Biochemist: The target is spore protein SP21 from Pelotomaculum, with the sequence: MNSDPTILAEESHSYPLMSGWPYSTSAMPGPWFGQNPVGAIIPKVDIIETDSSVIYIFDLAGADSSKIELEISASEISIKAPVATPDNKHLNDRYIYQERPKGTYARLLAPPANVNLDEVKADFKDGILKVNFPKLSRRS

The starting nanobody, numbered sequentially like the target, is: EVQLVESGGGLVQTGDSLRLSCAASGSISGDYSMAWFRQAPGKQRELVARVLNWFLTQYADFAKVRFTISRDTAKQTVYLQMSSLRPEDTAVYYCAVRIDGVEYWGQGTQVTVSS

Predicted structure:
Amino acid sequence: MNSDPTILAEESHSYPLMSGWPYSTSAMPGPWFGQNPVGAIIPKVDIIETDSSVIYIFDLAGADSSKIELEISASEISIKAPVATPDNKHLNDRYIYQERPKGTYARLLAPPANVNLDEVKADFKDGILKVNFPKLSRRS
Amino acid sequence: EVQLVESGGGLVQTGDSLRLSCAASGSISGDYSMAWFRQAPGKQRELVARVLNWFLTQYADFAKVRFTISRDTAKQTVYLQMSSLRPEDTAVYYCAVRIDGVEYWGQGTQVTVSS
């Protein structure tokens, strides 16, 4: 059974059912968990493993750096970052054409396994959020 | 040198809210993190929440919906707002601060949630 159209219509951004879902490319979502917030701009992510760390790199172009919220638990990473919309001086203007995404970046992801969550570090620069998860020390 | 003074614990009923506070005394320069841990009778001490920097927080899975950690850097104080309390939240809650890899611990404040 590929999917139930009624269920997909009700959730607007629901993911296809895995049973029978045709993968037409080899592109797979990474540590994809749960349902992302409805209406969110979903930031793209690259994940890099180094000798000492796992690094998540999020594309948050145009985000208001002062309002980024990053919450981490053993089971999930939650990102919220409103897009800066500084057009207030021209509120009586009208859009003729509007392609830029509006609203809030938001995404839920699984954290990597075998990392030291107490030592997570994050940096935001040039629209890119990097989250560094140091690997666990295997021996005490 | 650093001393932690916890307050806000007590006896409350299921569904109540409670706000814990912890102030660090002494001079702290540079970056530091602050956290709340808890220990129920017969259980290991476990992290509740930690503030690592101005936009990064860490929560235990049980806490991420019902509890909120925040920090007042000027007062060197961390808060834990606990909502929708349940009997399983009954524990001694400990404040911790980490400075340059060294952790300092408070004496703990008892939170008891009755049914």

Structural biologist: All the structures and effects on binding here are computational predictions, not measurements.

Biochemist: The first trial changes the binder's Leu52 to Gly and Tyr59 to Arg. Is that an upgrade?

Structural biologist: No, a predicted downgrade. Both sit in CDR2. Leu52 only grazes the target's Val120, while Tyr59 rests against its Glu71 and forms a backbone hydrogen bond with its Ile72. Arginine might seem a good partner for glutamate, but the variant has no reliable binding position. Glycine could loosen the loop, or the lost ring could matter; the pair can't be separated.

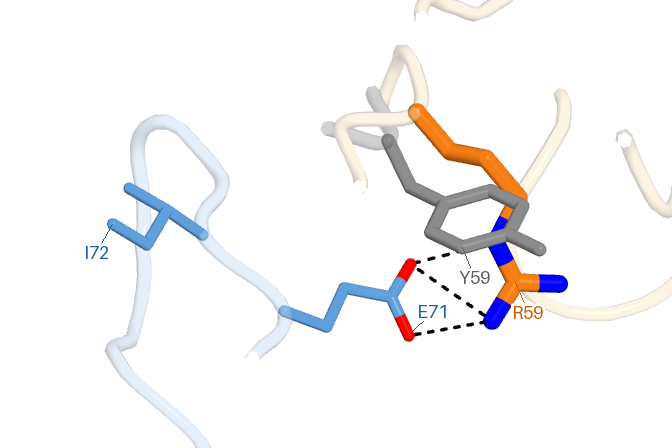
Tyr59 to Arg beside the target's Glu71 and Ile72, with the old side chain gray, the new one orange and target residues blue. Dashes in these pictures mark polar contacts in a single prediction; some don't hold up in repeat predictions, and the text doesn't count them.

Biochemist: Does Phe55 to Ile make the association less stable?

Structural biologist: Yes, much less stable, by prediction. In CDR2, Phe55 nestles against the target's Ile68, Leu70, Ala122 and Leu129, and its backbone hydrogen-bonds to that of Leu70. With isoleucine, the complex becomes uncertain. Being hydrophobic is apparently not enough: a shorter, branched side chain probably can't fill this patch as a flat ring does.

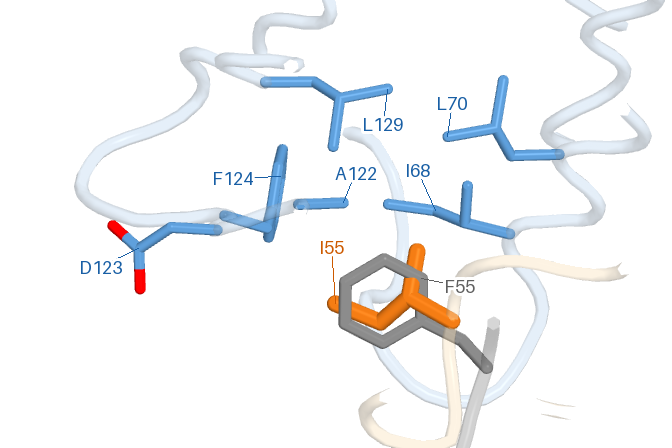
Phe55 to Ile, with the target's Ile68, Leu70, Ala122 and Leu129.

Biochemist: How would you rate Phe55 to Ser?

Structural biologist: Harmful to binding, most likely. No dependable arrangement emerges, and a small polar side chain presumably leaves that greasy patch uncovered. The contacts don't explain why serine costs less than isoleucine.

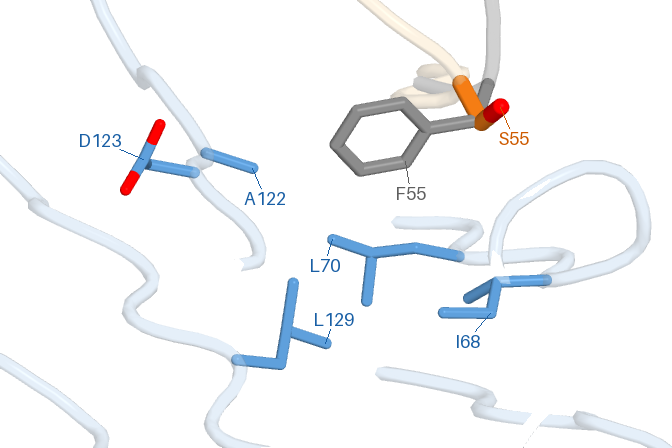
Phe55 to Ser, among the target's Ile68, Leu70, Ala122 and Leu129.

Biochemist: What happens to binding with Leu56 to Glu?

Structural biologist: It likely falls sharply. This CDR2 leucine lies against the target's Leu70, Ile72, Val120 and Lys121, and the variant can't be placed with confidence. Despite the lysine, the surroundings are mostly nonpolar, so a carboxylate would probably give up its water for little in return.

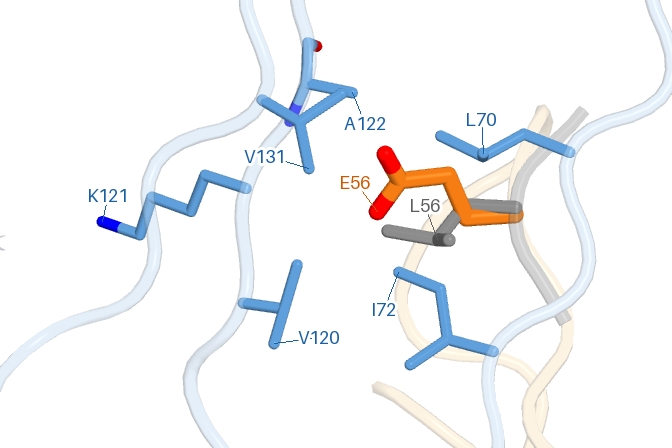
Leu56 to Glu laid onto the parent's pose, near the target's Leu70, Ile72, Val120 and Lys121.

Biochemist: What do you predict for target engagement with Thr57 to Trp?

Structural biologist: Probably much weaker engagement. Thr57, also in CDR2, makes backbone hydrogen bonds with the target's Leu70 and Ile72, as paired beta strands do. With tryptophan, no convincing complex forms. Such bonds need the chains close together, and a bulky indole may hold them apart.

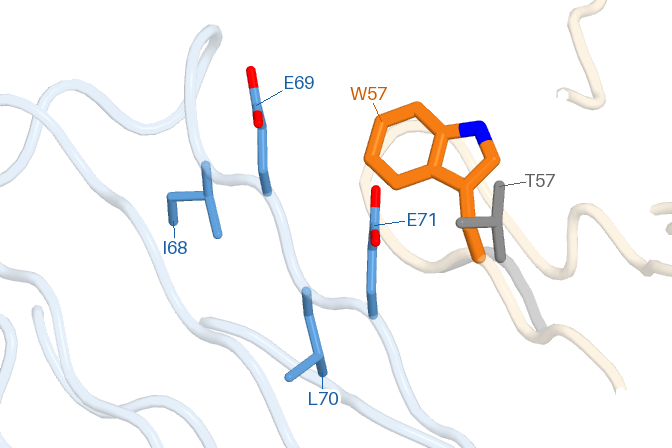
Thr57 to Trp, alongside the target's Ile68, Glu69, Leu70 and Glu71.

Biochemist: Is Arg98 to Glu an upgrade?

Structural biologist: No, it's computed as a downgrade. Arg98 reaches from CDR3 to form a salt bridge with the target's Glu119, and the variant's placement is unreliable. Reversing the charge plausibly turns attraction into repulsion, especially with the target's Asp118 next door.

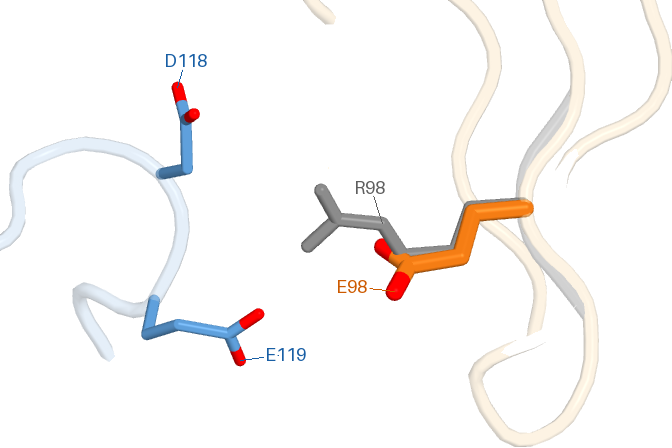
Arg98 to Glu laid onto the parent's pose, with the target's Asp118 and Glu119.

Biochemist: Does Gln58 to Asp destabilize the association?

Structural biologist: Yes, it's expected to become far less stable. Gln58, in CDR2, hydrogen-bonds to the backbone of the target's Leu117, whereas the aspartate variant finds no clear position. Aspartate is shorter, lacks the amide's hydrogen-bond donor and would bring negative charge near the target's Asp118. Any of these could contribute.

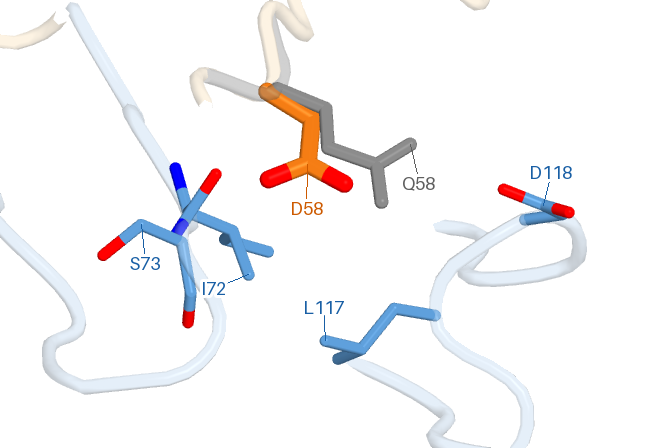
Gln58 to Asp laid onto the parent's pose, near the target's Ile72, Ser73, Leu117 and Asp118.

Biochemist: Rate Trp54 to His for its effect on binding.

Structural biologist: Beneficial, most likely, and this variant becomes the parent sequence. In CDR2, Trp54 leans on the target's Ser65 and Ser66, while histidine merely brushes Ser65. Less contact doesn't itself explain a gain, though a smaller, more polar ring may suit these serines better.

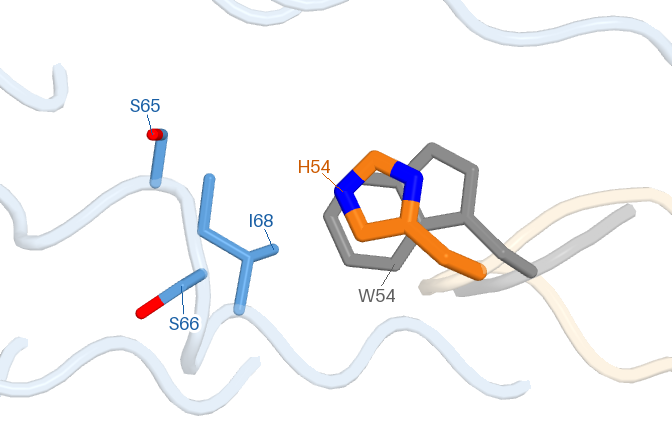
Trp54 to His, beside the target's Ser65, Ser66 and Ile68.

Biochemist: What happens to binding with Asn53 to Trp plus Phe55 to Val?

Structural biologist: It likely drops a long way. Asn53, in CDR2, has slight contact with the target's Ala122, and Phe55 in this parent also reaches the target's Asp123 and Phe124. The double variant has no trustworthy fit. Valine echoes the earlier loss with isoleucine, but tryptophan could add crowding, so neither takes sole blame.

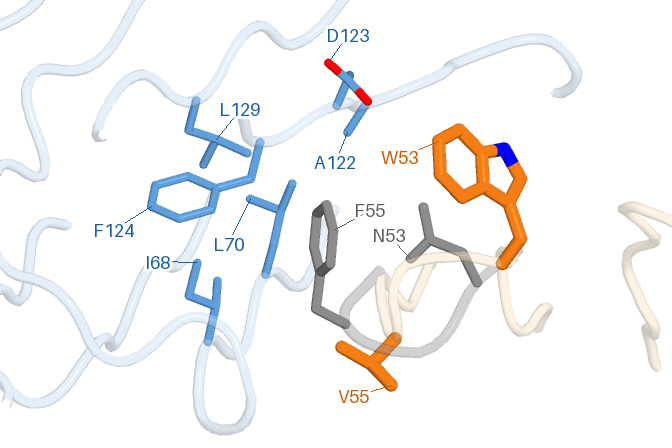
Phe55 to Val and Asn53 to Trp laid onto the parent's pose, with the target's Ile68, Leu70, Ala122, Phe124 and Leu129.

Biochemist: Predict the consequence of Leu52 to Val for engagement.

Structural biologist: Probably much stronger engagement, so Val52 joins His54 in the parent sequence. Like leucine, valine only skims the target's Val120. Elsewhere, the binder's Arg98 gains a hydrogen bond to the backbone of the target's Asp118. The effect may be indirect, through how the loops settle, but the contacts hardly account for its size.

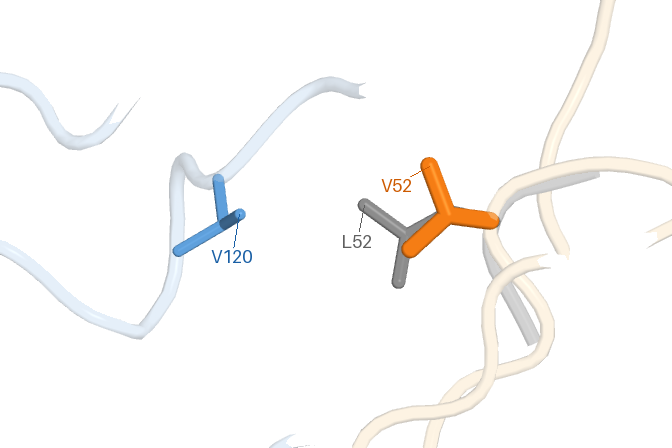
Leu52 to Val, next to the target's Val120.

Biochemist: Is Phe55 to Lys an upgrade?

Structural biologist: No, a severe downgrade in the predictions. The ring's contacts with the target's Ile68, Leu70, Ala122, Phe124 and Leu129 give way to an uncertain complex. Lysine is long, but it is flexible and ends in a charge that would presumably be costly to bury there.

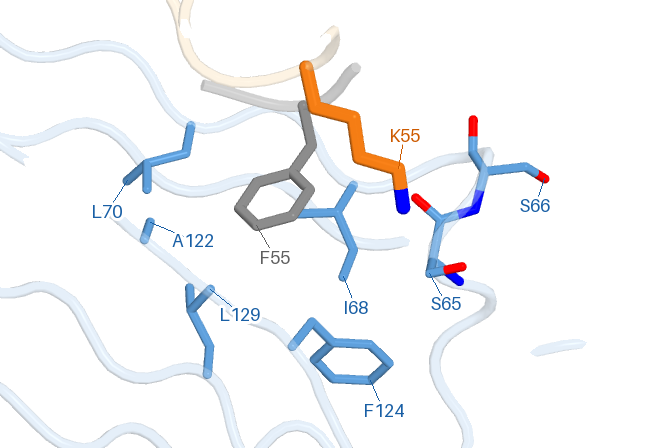
Phe55 to Lys laid onto the parent's pose, among the target's Ile68, Leu70, Ala122, Phe124 and Leu129.

Biochemist: Do Thr57 to Leu and Arg98 to Glu together make the association less stable?

Structural biologist: Yes, far less stable, as modelled. In the parent, Thr57 pairs with the target's Leu70 and Ile72, and Arg98 holds its Glu119 and the Asp118 backbone. The variant has no credible docking arrangement. The charge reversal was already unfavorable in an earlier parent; leucine may add crowding at the strand, though it isn't tested alone.

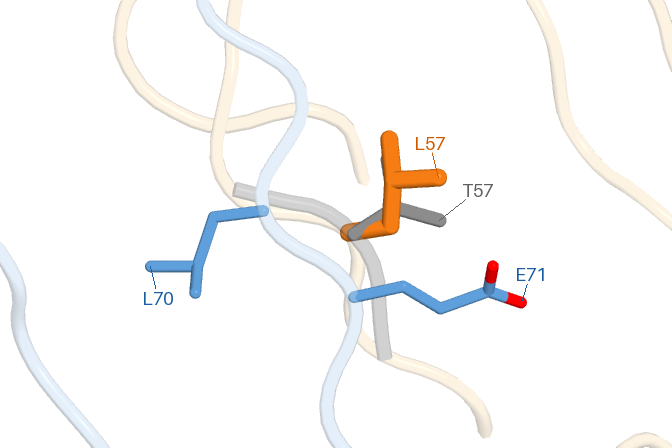
Thr57 to Leu, beside the target's Leu70 and Glu71.

Biochemist: How do you rate Phe55 to Tyr with Tyr59 to His?

Structural biologist: Harmful, most likely, although the complex stays well defined. Tyr55 keeps the hydrophobic contacts and adds hydrogen bonds to the backbone of the target's Ala122, Asp123 and Phe124. His59 hydrogen-bonds to the target's Glu71 but lacks Tyr59's backbone bond to Ile72.

Elsewhere, the binder's Thr57, Gln58 and Lys64 gain contacts, while its Leu56 loses the target's Val120 and its Asp61 loses the bond to Ser73. The new bonds may not repay a buried hydroxyl or disturbed strand pairing, but either mutation could be responsible.

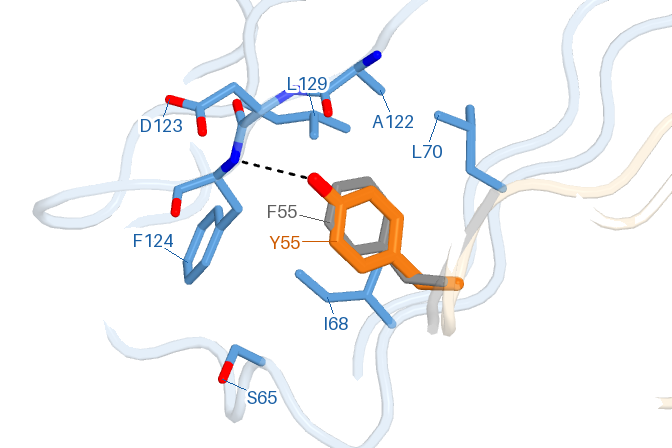
Phe55 to Tyr, with the target's Ile68, Leu70, Ala122, Asp123, Phe124 and Leu129.

Biochemist: What happens to binding with Val52 to Phe and Thr57 to Ser?

Structural biologist: It likely goes up, and both mutations enter the parent sequence. Phe52 rests against the target's Asp118, where valine only grazed Val120, and Ser57 keeps the backbone bonds to the target's Leu70 and Ile72. The binder's Gln58 gains contact with Leu117 and a hydrogen bond to Asp118.

In exchange, the binder's Asn53 and Arg98 lose their bonds to the backbone of the target's Ala122 and Asp118, respectively, and Phe55 loses touch with Phe124. A closer fit around Asp118 may outweigh that, but neither mutation can be credited alone.

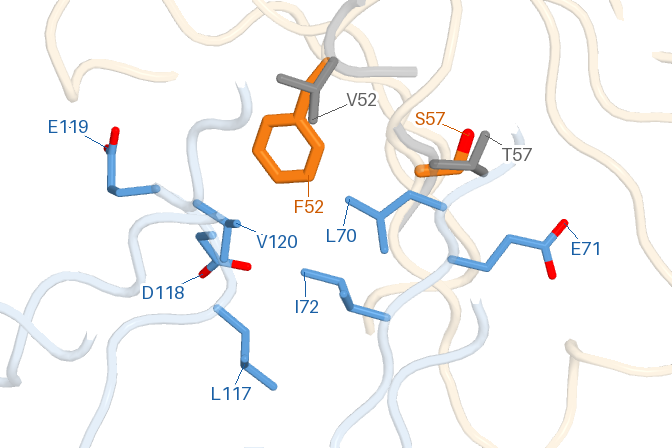
Thr57 to Ser and Val52 to Phe, with the target's Leu70, Ile72, Leu117, Asp118 and Val120.

Biochemist: What do you predict for engagement with Asn53 to Tyr and Gly101 to Val?

Structural biologist: Probably far weaker engagement, so the parent sequence stands. Asn53 lightly touches the target's Ala122, and Gly101, in CDR3, its Glu119. With both enlarged, the binder has no settled position. Space may be tight, or the loop may need glycine's flexibility; such faint contacts don't say which.

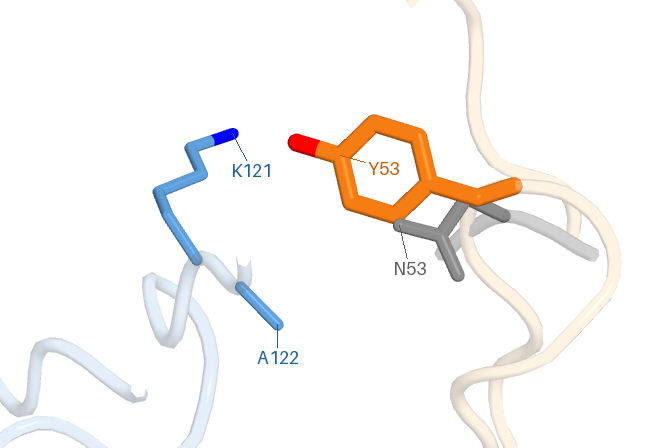
Asn53 to Tyr, near the target's Lys121 and Ala122.

Biochemist: Which design is best overall?

Structural biologist: The one carrying Phe52, His54 and Ser57. It has a confidently modelled interface and is predicted to bind far better than the start: EVQLVESGGGLVQTGDSLRLSCAASGSISGDYSMAWFRQAPGKQRELVARVFNHFLSQYADFAKVRFTISRDTAKQTVYLQMSSLRPEDTAVYYCAVRIDGVEYWGQGTQVTVSS

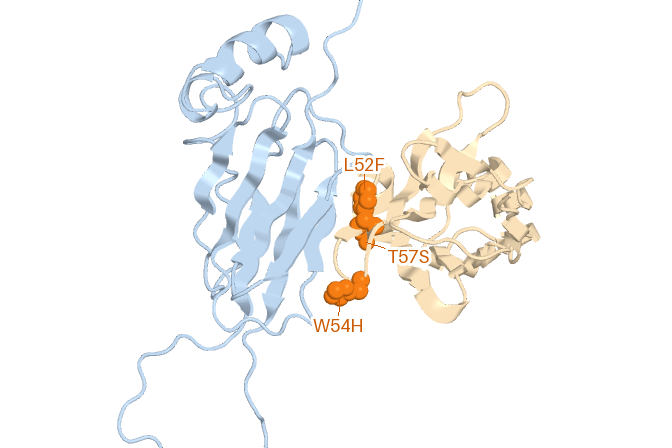
The final complex, with the target pale blue, the binder pale orange and side chains that differ from the start as orange spheres.

Biochemist: What does this target want from a binder?

Structural biologist: The predictions favor CDR2 pairing its backbone with the target's Leu70 and Ile72, through binder positions 55, 57 and 59. They favor phenylalanine at 55 for the hydrophobic patch, leucine at 56, a small serine or threonine at 57, and keeping Tyr59. Histidine beats tryptophan at 54. At 52, valine beats leucine, and phenylalanine does well alongside Ser57.

Facing the target's acidic Asp118 and Glu119, they favor retaining the binder's Gln58 and the salt bridges from its Arg50 and Arg98. The framework's Asp61 and Lys64 supply polar contacts to the target's Ser73, Ser75 and Glu76, though neither they nor Arg50 are varied here.

They disfavor losing the ring at 55, charge at 55 or 56, acids at 58 or 98, and bulk at 57. Large residues at 53 are also suspect, although they appear only in paired mutations.